Substitutions in an antibody against a Rhizobium DUF982 protein

The antibody covers a largely helical surface of a DUF982 domain-containing protein from Rhizobium, along with a short stretch of strand and neighbouring loops. Aspartates and glutamates lie there among aromatic, aliphatic and basic side chains. All structures and binding effects described here are computed predictions, not measurements.

The target sequence is: MALDTFEHPIYAQRKYFVQEVAGLDDVFDFLDEWPQEKRGITYEVMLDACRKAANRQLPASVVAANFSRFLKKHGKLADMEDVPLHLRRVSDRNVSGI

The starting antibody Fv is: VH: QVQLQESGPGLVKPSETLSLTCTVSGFSKGGFARHWVRQAPGKGLEWLGVIRLGGVTLYNTPFTSRLTISVDTSKNQFSLKLSSVTAADTAVYYCARELFLALQHWGQGTLVTVSS VL: EIVLTQSPDFQSVTPKEKVTITCRASQSVGRRLHWYQQKPDQSPKLLIKHATTLDSGIPSRFSGSGSGTDFTLTINSLEAEDAATYYCQQKLNGLITFGQGTKLEIK

The predicted pose of the binder on its target:
Amino acid sequence: MALDTFEHPIYAQRKYFVQEVAGLDDVFDFLDEWPQEKRGITYEVMLDACRKAANRQLPASVVAANFSRFLKKHGKLADMEDVPLHLRRVSDRNVSGI
Amino acid sequence: QVQLQESGPGLVKPSETLSLTCTVSGFSKGGFARHWVRQAPGKGLEWLGVIRLGGVTLYNTPFTSRLTISVDTSKNQFSLKLSSVTAADTAVYYCARELFLALQHWGQGTLVTVSS
Amino acid sequence: EIVLTQSPDFQSVTPKEKVTITCRASQSVGRRLHWYQQKPDQSPKLLIKHATTLDSGIPSRFSGSGSGTDFTLTINSLEAEDAATYYCQQKLNGLITFGQGTKLEIK
Repeated sequence: MALDTFEHPIYAQRKYFVQEVAGLDDVFDFLDEWPQEKRGITYEVMLDACRKAANRQLPASVVAANFSRFLKKHGKLADMEDVPLHLRRVSDRNVSGI
Repeated sequence: QVQLQESGPGLVKPSETLSLTCTVSGFSKGGFARHWVRQAPGKGLEWLGVIRLGGVTLYNTPFTSRLTISVDTSKNQFSLKLSSVTAADTAVYYCARELFLALQHWGQGTLVTVSS
Repeated sequence: EIVLTQSPDFQSVTPKEKVTITCRASQSVGRRLHWYQQKPDQSPKLLIKHATTLDSGIPSRFSGSGSGTDFTLTINSLEAEDAATYYCQQKLNGLITFGQGTKLEIK
């Protein structure tokens, strides 16, 4: 497993799409666009966990668990069944019939 | 809505430090990842690095020993410093803002020539 | 490092034709692939994000397809203004690379 990657992807609901979150950098990408007016204690704790993991002070698995809880608390955790088809499977939309 | 503008010296001597600033204007509620990309004359695009919210940086591997990206939130600016430059560092330098996981907004670019 | 190889490097095309540009990644990037258009002396412009999603304001003649390692940009009915260099770009584990570019010229 590559460094800072999650064993299982987390699917985060964004306003216009679902983001596949498969590692630490994907969590940073999500947090960079979290609304400023919603940046309270849970956001700051999540960001601090990401910083610690970037410095090898926290395992990626702990970030994954914390991020799943963060998404669930804010109603942004998507199940696999809710993931748009183009994000769930490679090439389903462009299979050779083009 | 969001605009980026690069500024800095257009000529840098070999072995010195290339220093650029990107000023971000316009209102934005997200997308704080700030990138530097360069393009040597007649060549393709080369990503240099990123700074994210909280000051976390990631640099392209060839540049890890020479590159520093920093942010000044009070001035809505972020900066590039590339030390020990050579003629190979002559390029148009772009700043860019990531939004929806892609490089959505780009500055106009500024040519930096490394020459004695 | 993930290398993106575009094909062709250069193509001279006639307006109204269908144009296909490919991008092949040295390892799977999922759908973390984006396409940019760069006209002479201009900054790159985002066309397609996440392999298939047109950016706002991009004409519908542009489309993207693919996932994993093989990606395609299609211009369904070429306009003269589409003369430009096109780049694919991936970001996996935070590290960005660009393809070498595909230059389209109008006959």

Numbering is sequential along each chain and follows no antibody scheme. Antibody residues are marked heavy or light, and all others belong to the target. Each design is made from, and compared with, the current lead, which is initially the starting antibody.

The first design is heavy L101E + light R32L. Heavy L101, in CDR-H3, rests against F17, Q19 and D29. Light R32, in CDR-L1, forms salt bridges with E20 and D26 and a hydrogen bond to the E20 backbone. The pair is predicted to bind worse and is dropped. Its position on the target is uncertain, but adding an acid near D29 and removing a base near E20 and D26 could each be costly.

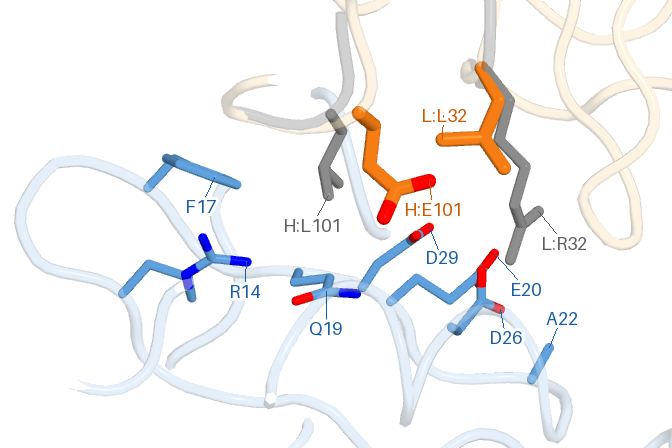
Heavy L101E + light R32L, overlaid on the lead's pose near F17, Q19, E20, D26 and D29, with old side chains gray, new ones orange and target residues blue. These views use one predicted model apiece and draw its polar contacts as dashes; a bond that most other predictions lack is treated as absent in the text.

Light R31S shortens a CDR-L1 arginine that lies against H86 and L87. Predicted binding is about the same, so the current lead stays. Serine makes no lasting contact with the target, which suggests that the arginine's contacts contribute little.

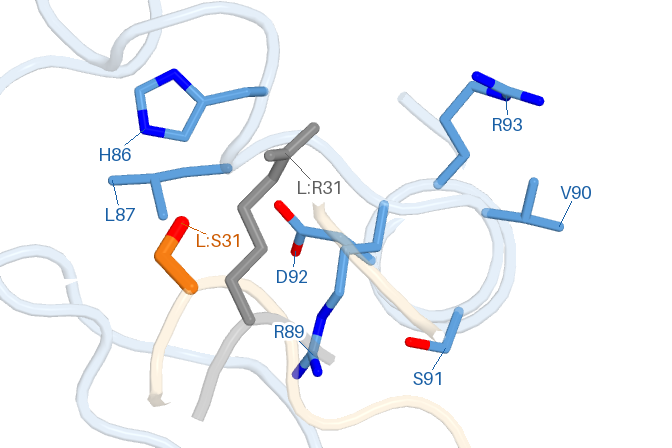
Light R31S beside the target segment that includes H86 and L87.

Light K91D reverses the charge of a CDR-L3 lysine that forms a salt bridge with D29. This design is predicted to bind far worse. Its contacts cannot be modelled reliably, but attraction to D29 has probably turned into repulsion.

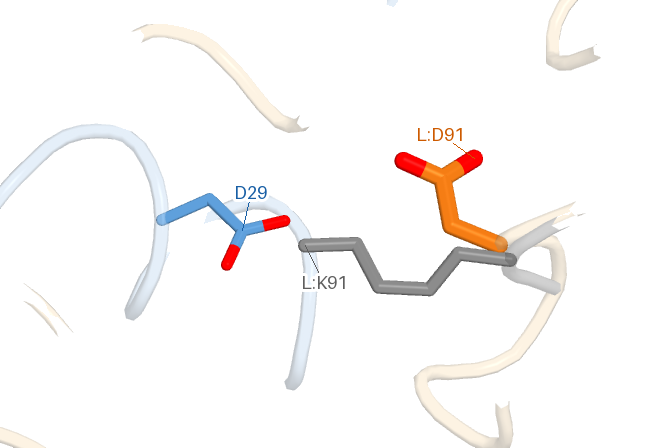
Light K91D, overlaid on the lead's pose beside D29.

Light K91N replaces the same partner of D29 with a neutral amide. It too is predicted to bind far worse, with no dependable placement. Since asparagine brings no negative charge, losing the lysine's salt bridge seems enough to do the damage. Light K91 stays.

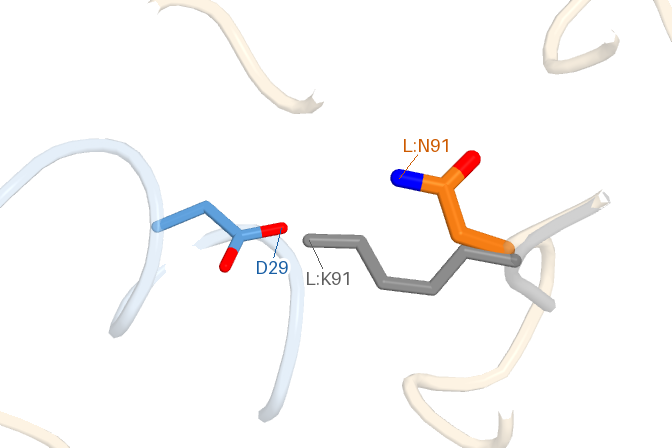
Light K91N, overlaid on the lead's pose beside D29.

In CDR-H2, heavy R52N replaces an arginine that pairs with D25, D29 and D32 and leans on F28. The result is predicted to bind far worse and is set aside. No trustworthy structure emerges, though a short, uncharged asparagine presumably cannot serve this cluster of acids as arginine does.

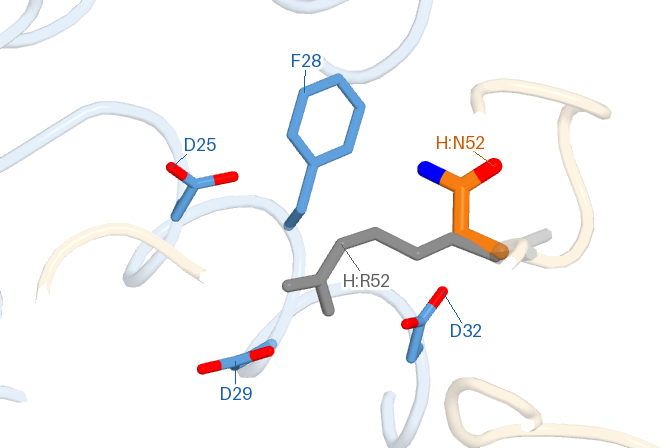
Heavy R52N, overlaid on the lead's pose among D25, F28, D29 and D32.

Heavy F100D changes a CDR-H3 phenylalanine that touches Y16 and makes a backbone hydrogen bond to E33. Predicted to bind better, it becomes the current lead. Aspartate keeps that bond and sits against F17, while heavy L53 gains contact with Y43. The new acid is also close to the like charge of E33, so the contacts do not readily explain the gain. Removing the bulky ring may let the loop settle more comfortably.

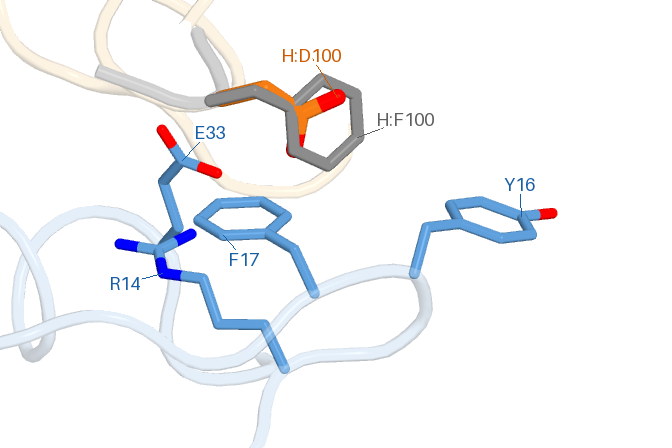
Heavy F100D with target residues R14, Y16, F17 and E33.

Light R31N alters an arginine that, in this lead, touches H86 and hydrogen bonds to it. The design is predicted to bind about as well and is not adopted. Asparagine only grazes H86 and L87, so the hydrogen bond appears dispensable.

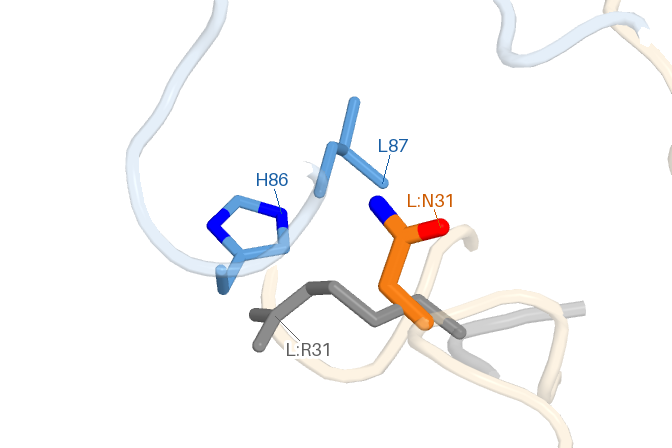
Light R31N near target residues H86 and L87.

Heavy D100M + light R31N replaces both the aspartate beside F17 and E33 and the arginine on H86. Predicted binding hardly changes, and the lead stands. Methionine retains the F17 contact and the backbone bond to E33, and light N31 and light S67 touch H86. Heavy F32 loses contact with Q36, as does heavy L53 with Y43. Because light R31N alone has little effect, heavy position 100 probably does not need a negative charge.

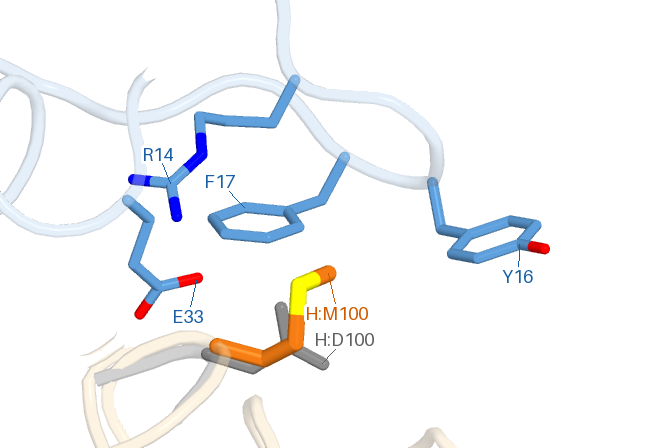
Heavy D100M with target residues R14, Y16, F17 and E33.

Light R31L puts a hydrophobic side chain in place of the arginine bonded to H86. This design is predicted to bind much like the current lead, which remains. Leucine lies against H86 and L87, while heavy L53 leaves Y43 and heavy V56 leaves F28. The position seems tolerant of quite different chemistries.

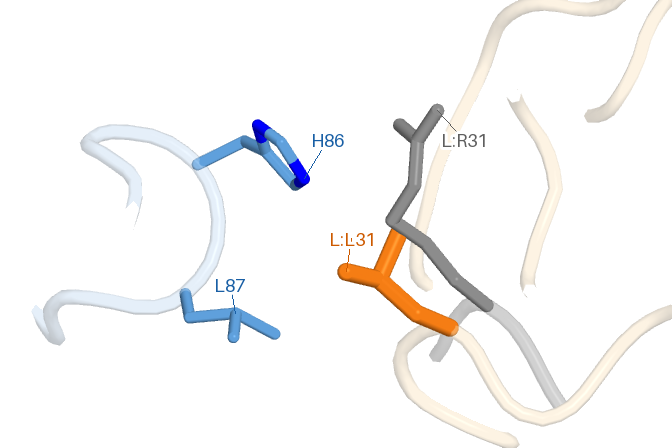
Light R31L near target residues H86 and L87.

Heavy R52T + light R31N exchanges the heavy arginine engaging D25, D29 and F28 and the light arginine on H86. The combination is predicted to bind far worse and is discarded. Its binding mode is unresolved, but light R31N is tolerated alone, which points to threonine's lack of charge and reach.

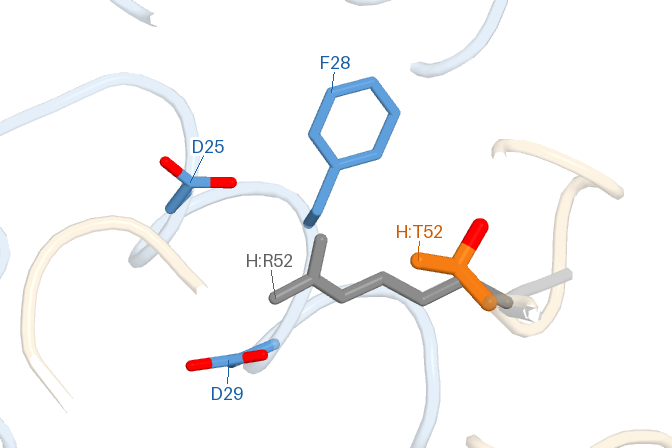
Heavy R52T, overlaid on the lead's pose near D25, F28 and D29.

Heavy R52Y + heavy L101V puts an aromatic ring where arginine meets D25, D29 and F28, and shortens the leucine touching R14, F17, Q19 and D29. This design is also predicted to bind far worse, leaving the lead in place. Its contacts are uncertain and the substitutions cannot be separated, although the result fits a need for arginine's salt bridges at heavy position 52.

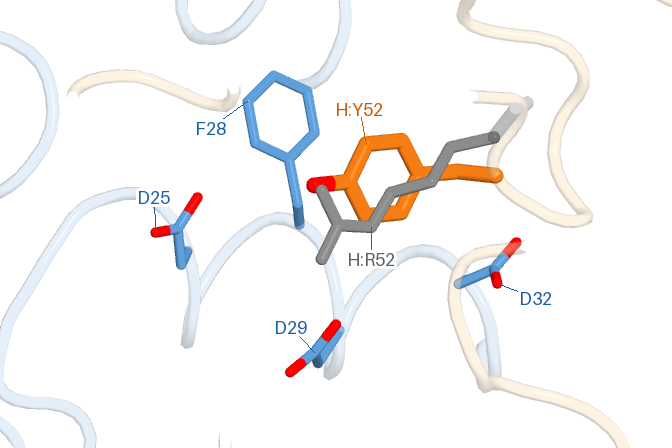
Heavy R52Y with target residues D25, F28, D29 and D32.

Heavy G30H + heavy F32E changes CDR-H1. The glycine brushes D32 and Q36, and the phenylalanine contacts D32, Q36 and R39, with a backbone hydrogen bond to D32. Predicted binding stays level, so neither substitution is kept. Histidine reaches P35, glutamate forms a salt bridge with R39 while bonding to D32 through the backbone, and heavy R52 pairs with D32. However, heavy A33 loses its backbone bond to D32. That loss, and the cost of stripping water from charged groups, may offset the gains.

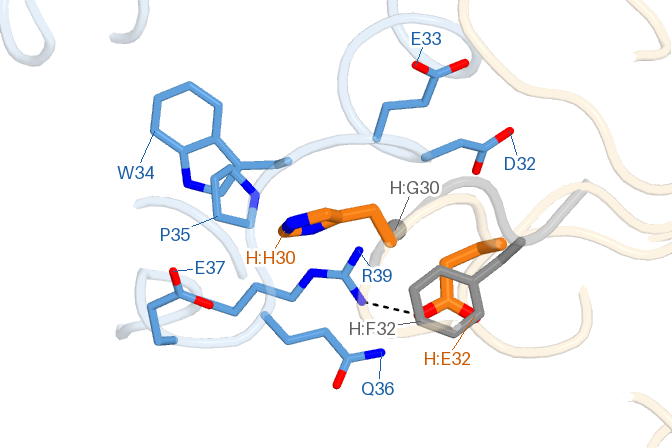
Heavy G30H + heavy F32E near target residues D32, P35, Q36 and R39.

Heavy L53I moves the branch point of a CDR-H2 side chain resting on Y43 and L47. The design is predicted to bind better and takes over as the current lead. Isoleucine fits against L31, D32 and L47 and makes a backbone hydrogen bond to D32. Heavy G54 gains a backbone bond to R51, while heavy F32 stops packing against D32 and Q36. Leucine and isoleucine are alike in size and hydrophobicity, so shape is the likely reason.

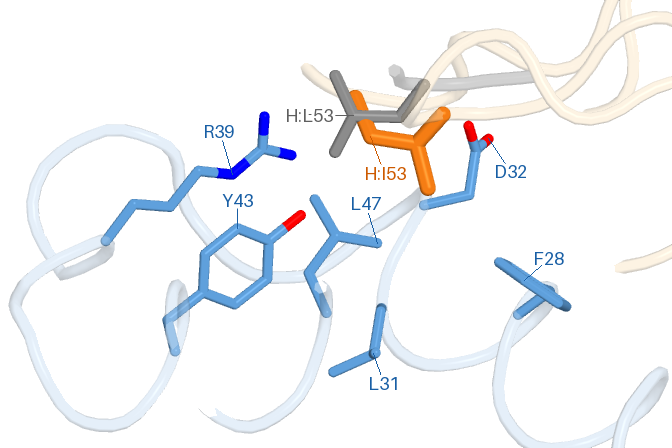
Heavy L53I among target residues L31, D32, Y43 and L47.

Heavy E98Q + heavy L99K changes neighbours in CDR-H3. The glutamate sits near the like charges of D29 and E33, and the leucine scarcely reaches E33. Together the substitutions are predicted to bind better, and both enter the current lead. Glutamine hydrogen bonds to D29, and lysine forms a salt bridge with E33. D25 gains a salt bridge from light K91 and a backbone bond from light G94, while backbone bonds from heavy I53 to D32 and heavy L101 to E33 disappear. Trading repulsion for attraction plausibly explains the gain, though neither substitution can be credited alone.

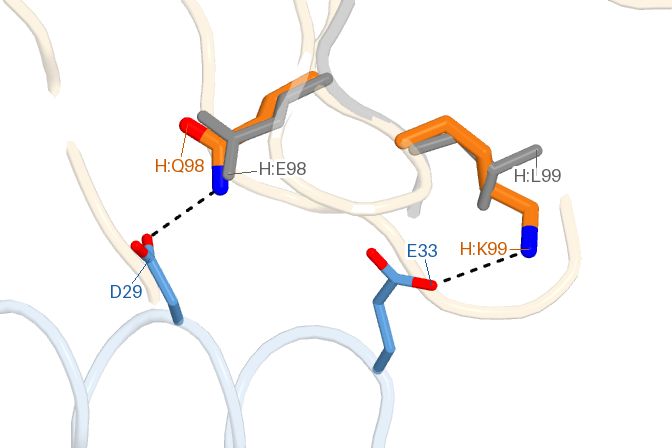
Heavy E98Q + heavy L99K beside target residues D29 and E33.

Light R31N + light N93S changes the arginine against H86 and a CDR-L3 asparagine in faint contact with T5 and D25. Predicted binding is essentially unchanged, and the lead is retained. Light N31 still touches H86, light S93 skims D25, and light K91 loses its bridge to D25. Both substituted positions appear peripheral.

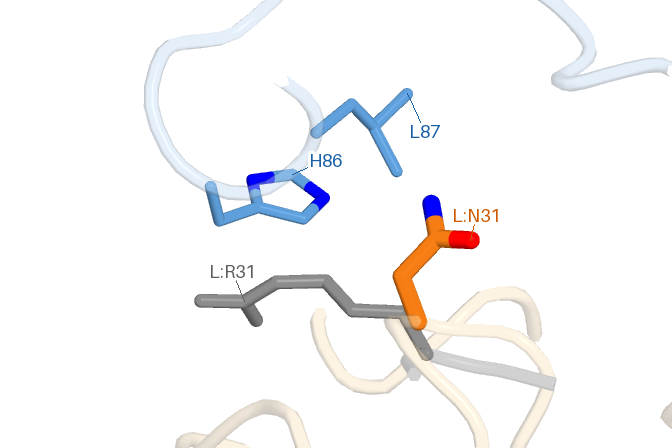
Light R31N beside target residues H86 and L87.

The best design overall carries L53I + E98Q + L99K + F100D in the heavy chain, with the light chain unchanged. It is predicted to bind far better than the starting antibody, and its interface is modelled with confidence.

Its sequence is: VH: QVQLQESGPGLVKPSETLSLTCTVSGFSKGGFARHWVRQAPGKGLEWLGVIRIGGVTLYNTPFTSRLTISVDTSKNQFSLKLSSVTAADTAVYYCARQKDLALQHWGQGTLVTVSS VL: EIVLTQSPDFQSVTPKEKVTITCRASQSVGRRLHWYQQKPDQSPKLLIKHATTLDSGIPSRFSGSGSGTDFTLTINSLEAEDAATYYCQQKLNGLITFGQGTKLEIK

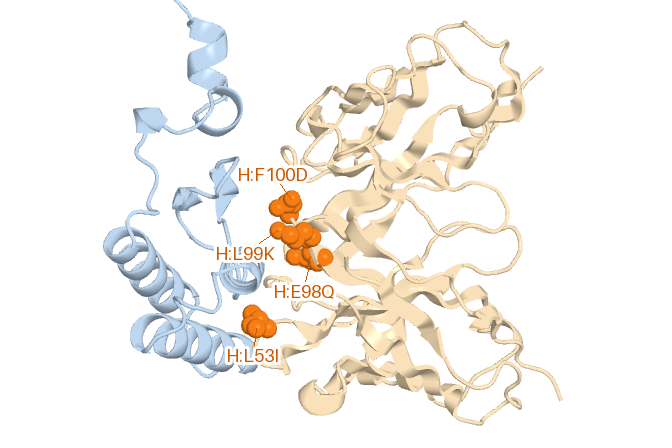
The whole final complex, with the target pale blue, the antibody pale orange and side chains that differ from the start as orange spheres.

The predictions favor a binder that meets the target's acidic helix with positive and neutral polar side chains. Arginine at heavy 52 and lysine at light 91, facing the D25 and D29 region, have the clearest support. Glutamine at heavy 98 and lysine at heavy 99 are favored as a pair opposite D29 and E33. Around these charges, the preference is for isoleucine at heavy 53 against L31 and L47, with the CDR-H1 backbone bonded to D32. Heavy L101 on F17 and light R32 by E20 and D26 seem worth keeping, although each is changed only in combination. Heavy 100 accepts aspartate or methionine, and light 31 varies with little effect. The predictions argue against phenylalanine at heavy 100, probably against an acid at heavy 98, and most strongly against giving up the long, positively charged side chains at heavy 52 and light 91.